Reading a nanobody's interface with a cupin protein

The starting design is a 121-residue nanobody that sits against the strands and adjoining loops of its target, a Cupin 2 conserved barrel domain protein from Synergistales. Every structure and change in binding described here is predicted, not measured.

Target sequence: MIVKATEQHKVKREALRGGVGSALFGYVVSPGEGREGSRFQMVARIEIEPGASIGYHAHESDEEIYIILSGEGIYNDNGIETRVRPGDTAIAFRGESHGIRNAGDDTLVFWAIIAA

Starting nanobody: QVQLVESGGGLVQAGGSLRLSCTASGYSGIFNVMAWYRQAPGKERELVAAINNVLRTKYADSVKGRFTISRDNTKNTVSLQMDSLKPEDTAVYYCNAKQYKLFSWDKPDFWGQGTQVTVSS

A model of the two together, with the target as the first chain:
């Protein structure tokens, strides 16, 4: 299956996971609308403006990957904060917790993938 | 009440080793992050090393390859093995513990009283 960049389902989410501001989601796989039998629960391109964040949250029964495309952020890896840049990949495995904030001057753009 | 107590500081010659230890009491859980900071005279306090509850670590560039942080969650302890010590490592070393609140960026933390490390040339 191919989803063109212009065909992504755009949704703006406010204060996601207790974060600051909003995040723009471009869904390729929307939560609850995945293919039967697929382990992919969500695939989305996410845009976070300067000063905005996705709050620190747990993945109890799934796991999540962030792949940084552009901008710079601060990623919270189970409490350790580290700067992330384009090309970096961050993973929260099952049972782990994470969050991300845009502490830079440009839009932070990354892919997010949740697998069961 | 949470209390952090450091030990293992002292005087050592350049090229030598020290092991710092810190034990947390008055906390029934496992801290998200335990860390060591240091402050040299006339300088700001800086992160030396951190370790989270899944044993992932972060180091200051100036100590990478020479210092090793570890923790024992069953004893609420964090340790810093300091090898190949330099006069520039002379500082007061502080134990720190952080707990993030879920669905928040809020991270209350706790500090020890500090232990002196002096590296002579």
């Amino acid at each position: 299956m191919i989803v063109k960049a212009t065909e992504q389902h755009k949704v703006k989410r406010e204060a996601l996971r207790g974060g600051v501001g909003s995040a723009l989601f471009g869904y390729v796989v929307s939560p609850g609308e995945g293919r039967e039998g697929s382990r992919f629960q969500m695939v989305a391109r996410i845009e976070i403006e300067p000063g905005a964040s996705i709050g620190y949250h747990a993945h109890e029964s799934d796991e999540e990957i962030y792949i940084i495309l552009s901008g710079e952020g601060i990623y919270n890896d189970n409490g350790i904060e580290t700067r992330v840049r384009p090309g970096d990949t961050a993973i929260a495995f099952r049972g782990e917790s994470h969050g991300i904030r845009n502490a830079g001057d440009d839009t932070l753009v990354f892919w997010a993938i949740i697998a069961a | 009440q949470v209390q952090l107590v450091e030990s293992g500081g002292g005087l050592v010659q350049a090229g030598g080793s020290l092991r710092l230890s810190c034990t947390a009491s008055g906390y029934s859980g496992i801290f998200n992050v335990m860390a060591w900071y240091r402050q040299a005279p006339g300088k700001e306090r800086e992160l030396v090393a951190a370790i989270n509850n899944v044993l992932r670590t972060k180091y200051a560039d100036s100590v990478k390859g020479r210092f090793t942080i570890s923790r024992d969650n069953t004893k609420n302890t964090v340790s810093l093995q300091m090898d190949s010590l330099k006069p520039e490592d002379t500082a007061v070393y502080y134990c720190n513990a952080k707990q993030y609140k879920l669905f928040s960026w809020d991270k209350p933390d706790f500090w020890g009283q500090g232990t002196q490390v002096t590296v002579s040339s």

Numbering runs sequentially along each chain, without an antibody scheme. The binder's Val33 in CDR1 and Ala50, Asn52, Val54 and Lys58 in CDR2 cover the target from Asp77 to Glu81, while binder Arg56 forms salt bridges with target Asp77 and Glu96. In CDR3, Tyr100, Leu102 and Phe103 gather around target Tyr56, Trp105 lies against target Asn76, Gly99, Ile100 and Arg101, and Lys107 pairs with target Glu81. Each variant is built from the best design so far, called the reference, and compared with it.

1. Binder Val54 rests on target Asn78, and Leu102 on target Tyr56 and His57. What is the likely effect of V54L with L102S? A large predicted loss in binding, with no reliable pose. Serine may give up useful packing against the rings, but either edit could be responsible.

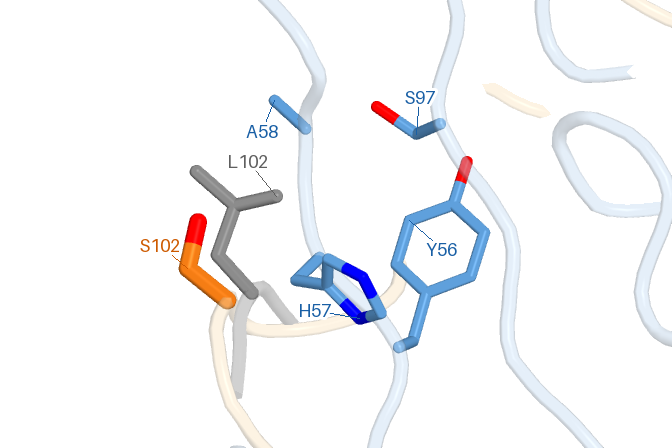
L102S beside target Tyr56, His57 and Ser97, with the old side chain gray, the new one orange and target residues blue. The close-ups each come from a single predicted structure, whose polar contacts are dashed; some don't hold up in repeat predictions, and the text doesn't count them.

2. Val54 touches target Asn78, while Lys58 lies on target Ile80 and hydrogen-bonds to the backbone of Glu81. Does V54A with K58N gain or lose predicted affinity? It loses a great deal, and its placement is uncertain. Both side chains shorten, which plausibly thins the CDR2 packing.

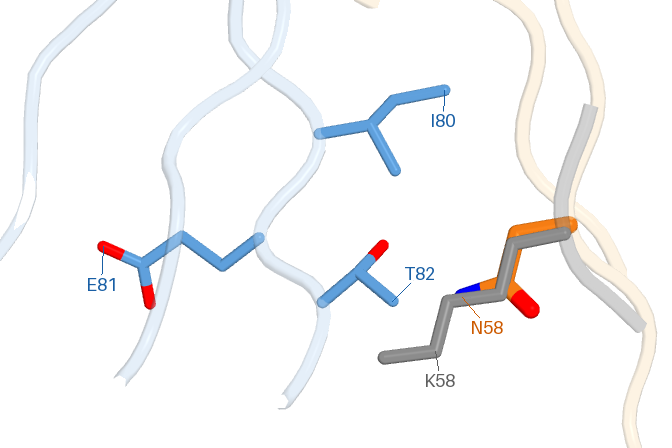
K58N beside target Ile80, Glu81 and Thr82.

3. Val33 sits on target Gly79 and Ile80, Thr57 in CDR2 grazes Ile80, and Ser104 in CDR3 skims target Arg17, Gly18 and Tyr56. If you order V33I, T57N and S104D together, should you expect better or worse binding? Far worse. No dependable pose emerges to show which edit is at fault.

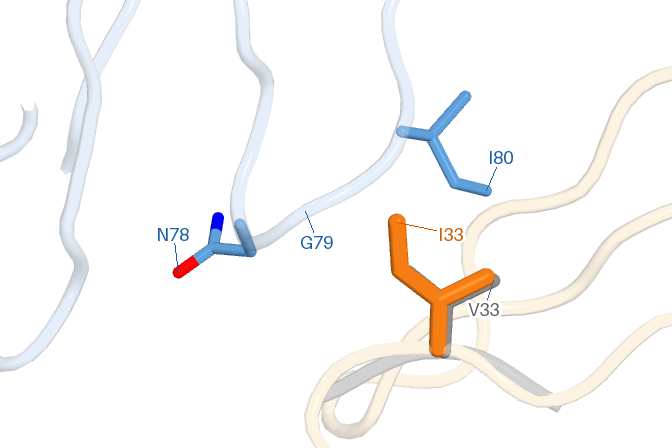
V33I, overlaid on the reference pose, near target Asn78, Gly79 and Ile80.

4. Phe103 leans on target Arg17 and His57 and shares a backbone hydrogen bond with Tyr56. Is F103D modelled as a stronger binder or a weaker one? Stronger, and it becomes the reference. Aspartate keeps the backbone bond and forms a salt bridge with Arg17, suggesting that a negative charge suits this positive neighbor better than a ring does.

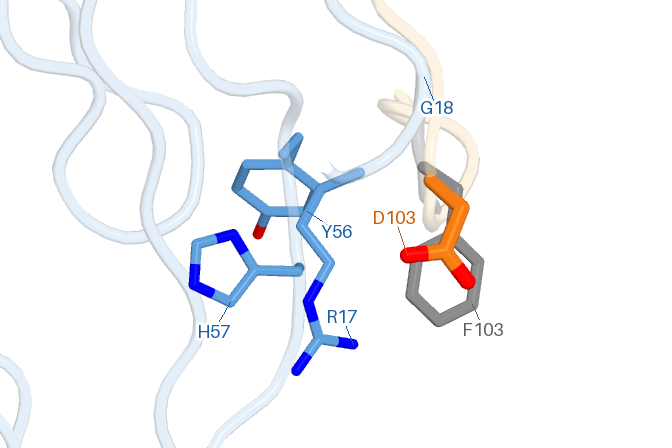
F103D beside target Arg17, Tyr56 and His57.

5. Tyr100 contacts target Tyr56, Asn76 and Gly79 and hydrogen-bonds to Glu81, while Leu102 meets target Tyr56 and His57. What are Y100H and L102H likely to do? Predicted binding falls sharply, leaving no trustworthy pose. One possibility is that histidine is too small to fill the tyrosine's place.

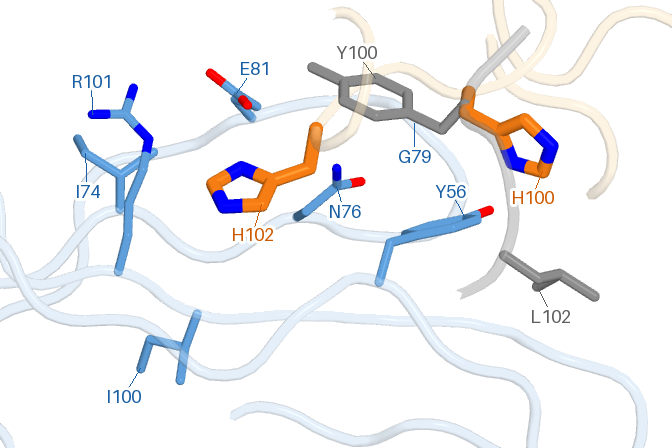
Y100H and L102H, overlaid on the reference pose, with target Tyr56, Asn76, Gly79 and Glu81.

6. Asn32 in CDR1 brushes target Tyr56, Asn78 and Gly79, and Asp103 pairs with target Arg17. Does N32H with D103G gain or lose affinity? It is predicted to lose. His32 remains marginal, and Gly103 keeps the backbone bond but forfeits the salt bridge. That is a plausible cause, though the contacts of binder Tyr100 and Trp105 also shift.

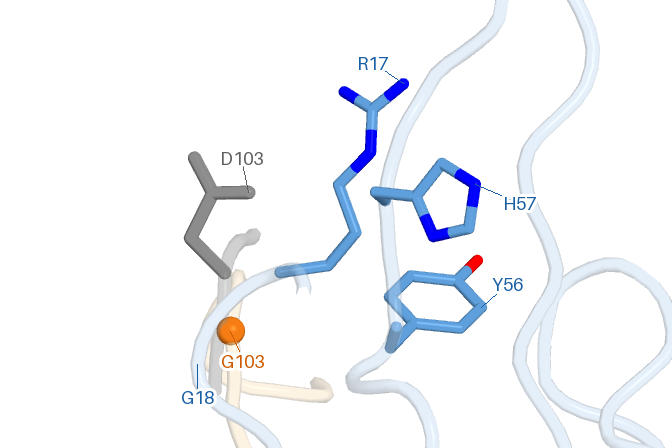
D103G beside target Arg17, Tyr56 and His57.

7. Tyr100 and Leu102 both touch target Tyr56, with Tyr100 also bonding to target Glu81. Would Y100W with L102H bind better or worse? Better, by prediction, and both edits carry forward. Trp100 retains the packing and now hydrogen-bonds to the backbone of target Gly79. His102 keeps leucine's neighbors and adds a hydrogen bond to target Ser97. Variant 5 shares L102H, so the contrast lies at position 100, where a large ring seems to fit best.

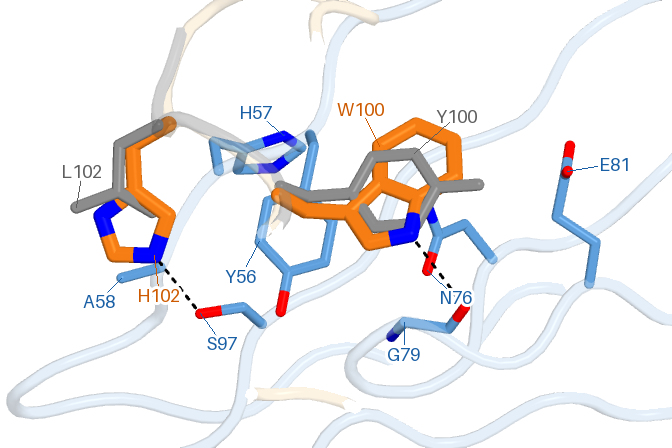
Y100W and L102H among target Tyr56, His57, Gly79, Glu81 and Ser97.

8. Asn52 hydrogen-bonds to the backbone of target Asp77 and nestles against Asn78 and Ile80, while Asp103 pairs with target Arg17. Do N52Q and D103V make a stronger or weaker binder? A far weaker one is predicted, with no convincing placement. Valine cannot form the salt bridge, and glutamine may overshoot the backbone partner.

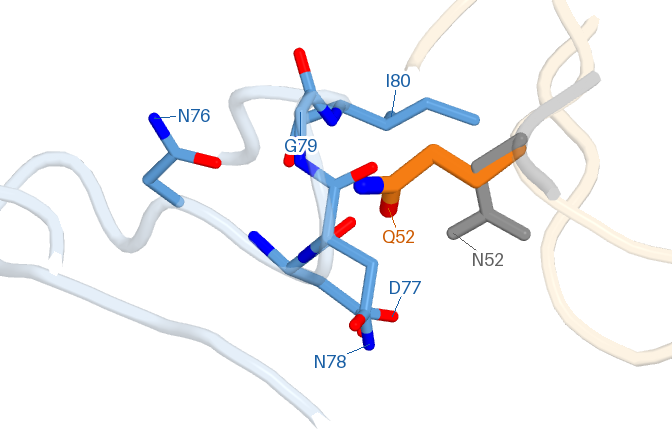
N52Q, overlaid on the reference pose, near target Asp77, Asn78 and Ile80.

9. Lys58 contacts target Ile80 and the backbone of Glu81. What is the likely effect of K58Q? No real change in predicted binding, so the reference stays. Glutamine still lies on Ile80 but lacks the hydrogen bond, suggesting that neither this bond nor the positive charge is essential.

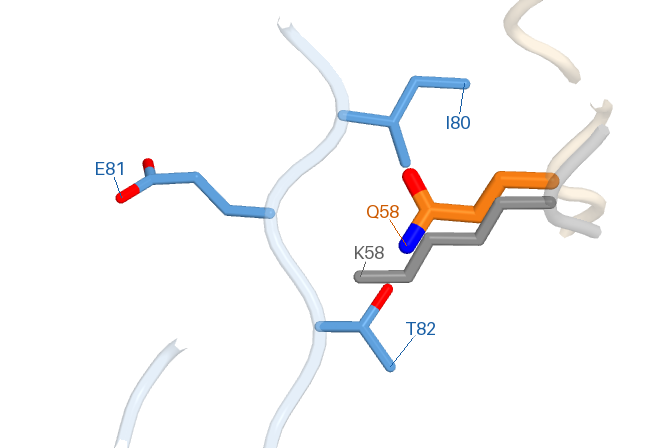
K58Q beside target Ile80, Glu81 and Thr82.

10. Asn52 holds the backbone of target Asp77. Does N52K gain or lose affinity? Computed affinity drops steeply, and the pose is unresolved. A long, charged side chain probably cannot reproduce the short amide's close fit.

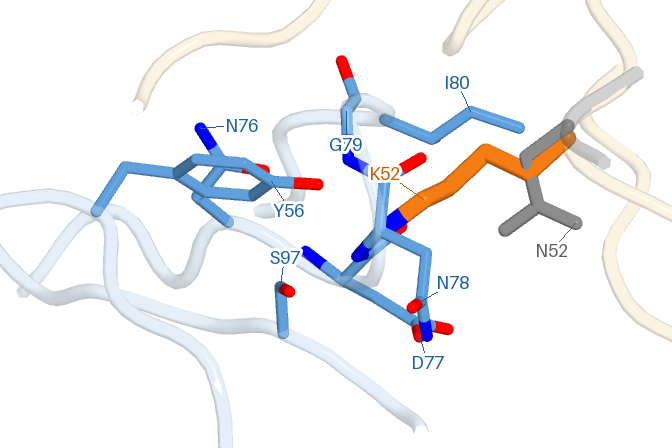
N52K, overlaid on the reference pose, near target Asp77, Asn78 and Ile80.

11. Asp103 has its salt bridge to target Arg17. Should you expect D103T to bind better or worse? Worse. Threonine still touches Arg17 and keeps the backbone bond to target Tyr56, but it is neutral, which supports a role for the charge in this reference.

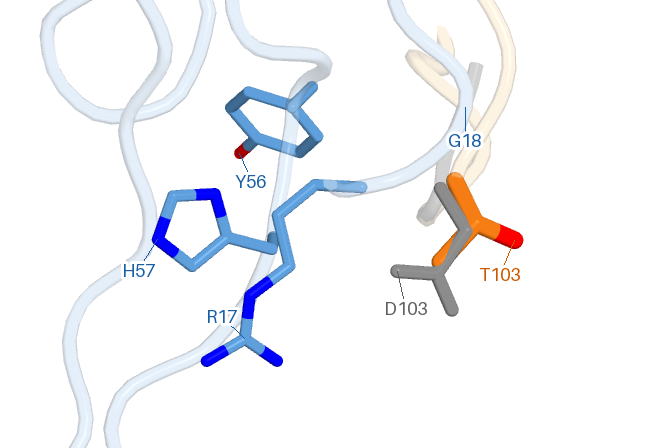
D103T beside target Arg17, Tyr56 and His57.

12. Asn52 fits against target Asp77, Asn78 and Ile80. Which describes N52H, stronger or weaker? Much weaker in the prediction, with no reliable pose. Histidine can form hydrogen bonds, but like glutamine and lysine it may be too large here.

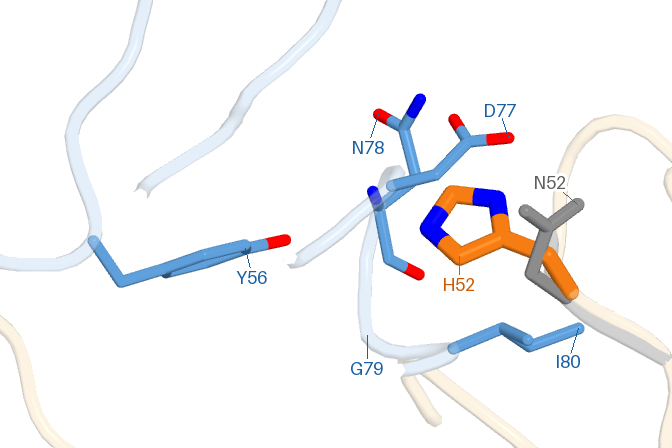
N52H, overlaid on the reference pose, near target Asp77, Asn78 and Ile80.

13. Asn32 only skirts target Tyr56, Asn78 and Gly79. What is N32T likely to do? It brings a predicted gain and joins the reference. Threonine touches the same residues just as lightly, while binder His102 picks up target Ala58 and Trp105 loses a contact with target Ser53. These shifts do not clearly explain the gain.

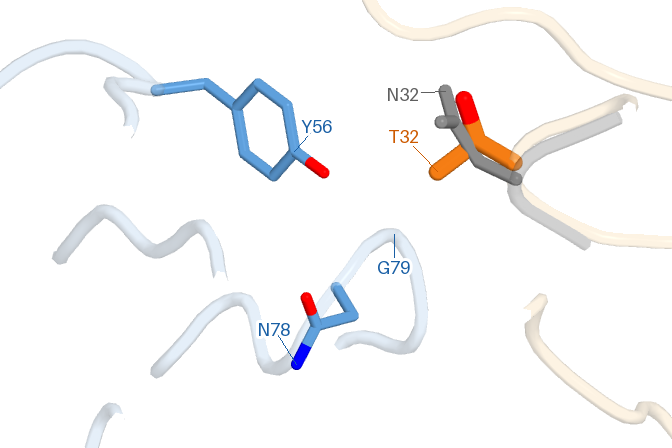
N32T beside target Tyr56, Asn78 and Gly79.

14. Lys58 meets target Ile80 and Glu81, whereas Pro108 in CDR3 has no lasting contact. Does K58Q with P108Y gain or lose affinity? It is predicted to gain, and both edits are kept. Gln58 preserves both contacts, and Tyr108 finds no steady partner. Binder Ser104 adds backbone hydrogen bonds with target Arg17 and Tyr56, while Asp103 loses its salt bridge and His102 leaves target Ala58. Since K58Q alone makes little difference earlier, replacing proline may be letting the loop resettle.

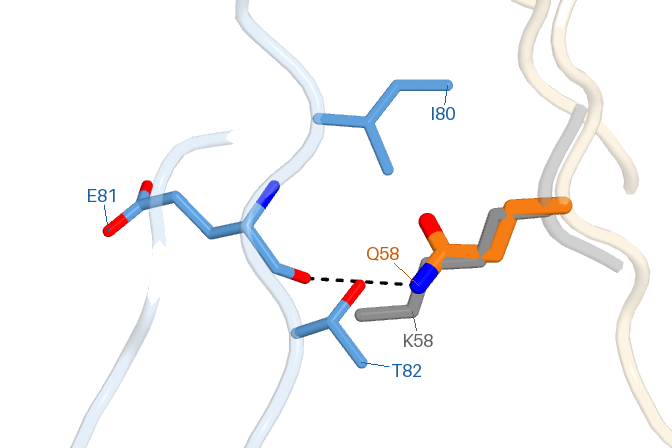
K58Q beside target Ile80, Glu81 and Thr82.

15. Val54 touches target Asn78, His102 bonds to target Ser97, and Asp103 to the backbone of target Tyr56. Would V54L, H102I and D103G together bind better or worse? Far worse, as modelled. Leu54 reaches target Glu96 and Gly103 keeps its backbone bond, but Ile102 packs without bonding to Ser97. Hydrogen bonds from binder Asn52 to target Asp77 and binder Trp105 to target Glu81 also vanish. These polar losses may explain the drop, though no single edit can be blamed.

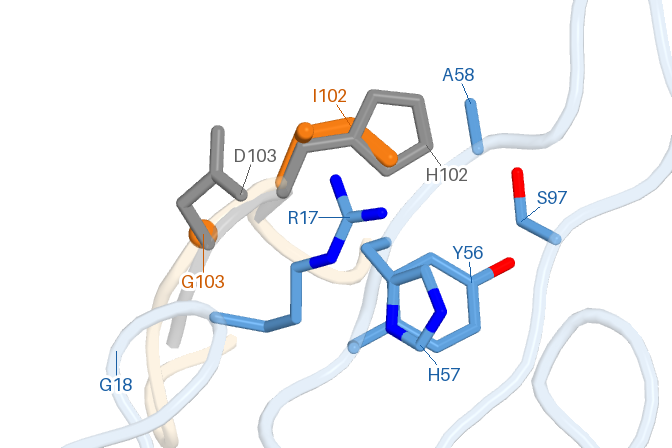
H102I and D103G among target Arg17, Tyr56, His57 and Ser97.

16. Ile51 in CDR2 grazes target Ile80, and in this reference neither Lys107 nor Asp109 in CDR3 holds the target steadily. Do I51A, K107Y and D109E make a stronger or weaker binder? A stronger one is predicted, and all three carry forward. The new residues are equally peripheral, although binder Trp105 gains packing against target Glu81. The benefit may be indirect, and its source is unclear.

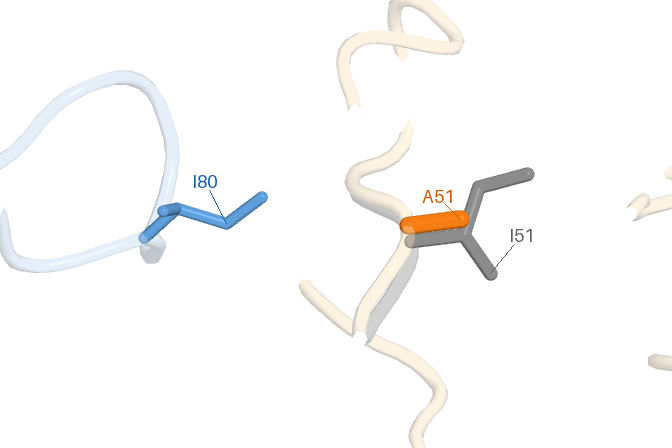
I51A beside target Ile80.

17. Thr32 by now rests against target Asn78. What is the likely effect of T32M? A large predicted loss. Methionine contacts target Tyr56 instead, binder Val54 loses target Glu96, and Trp105 picks up target Gly55. The longer side chain may nudge the binder out of its preferred position.

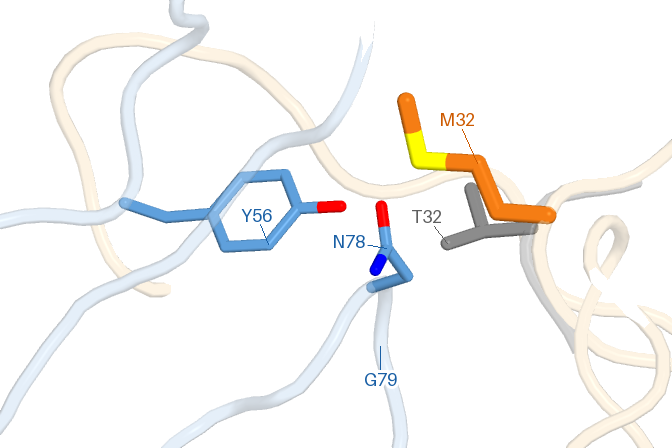
T32M beside target Tyr56, Asn78 and Gly79.

The best design is variant 16, which has a confidently modelled interface and is predicted to bind far better than the start. It carries N32T, I51A, K58Q, Y100W, L102H, F103D, K107Y, P108Y and D109E.

Final nanobody: QVQLVESGGGLVQAGGSLRLSCTASGYSGIFTVMAWYRQAPGKERELVAAANNVLRTQYADSVKGRFTISRDNTKNTVSLQMDSLKPEDTAVYYCNAKQWKHDSWDYYEFWGQGTQVTVSS

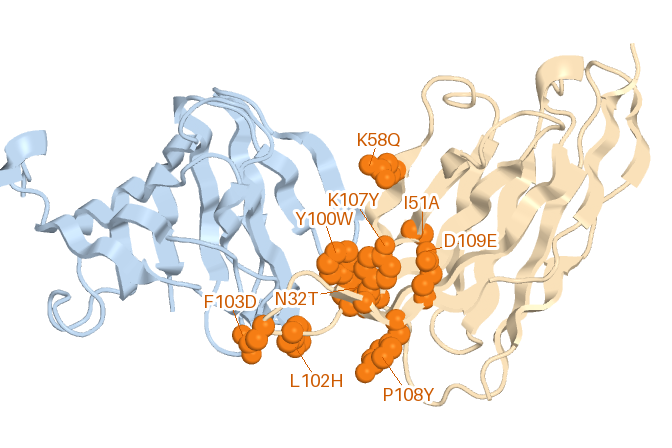
The final complex, with the target pale blue, the binder pale orange and side chains that differ from the start as orange spheres.

The predictions favor a binder that covers the target's Asp77 to Glu81 stretch with compact side chains: Thr32, Val33, Ala50, Val54 and especially Asn52, with its bond to the target backbone. Binder Arg56, never varied, complements target Asp77 and Glu96, and either lysine or glutamine at position 58 can lie along target Ile80.

In CDR3, they favor a large aromatic at 100, a histidine at 102 that both packs and bonds to target Ser97, and backbone bonds from 103 and 104 to target Tyr56, alongside the broad packing of the unedited Trp105. Aspartate fares best of the residues tried at 103, although its salt bridge is absent from the final model. The clearest things to avoid are larger residues at 52 and methionine at 32. Histidine at 100, glycine at 103 and replacements for Val33 or Val54 also fare poorly, but are tested only alongside other edits.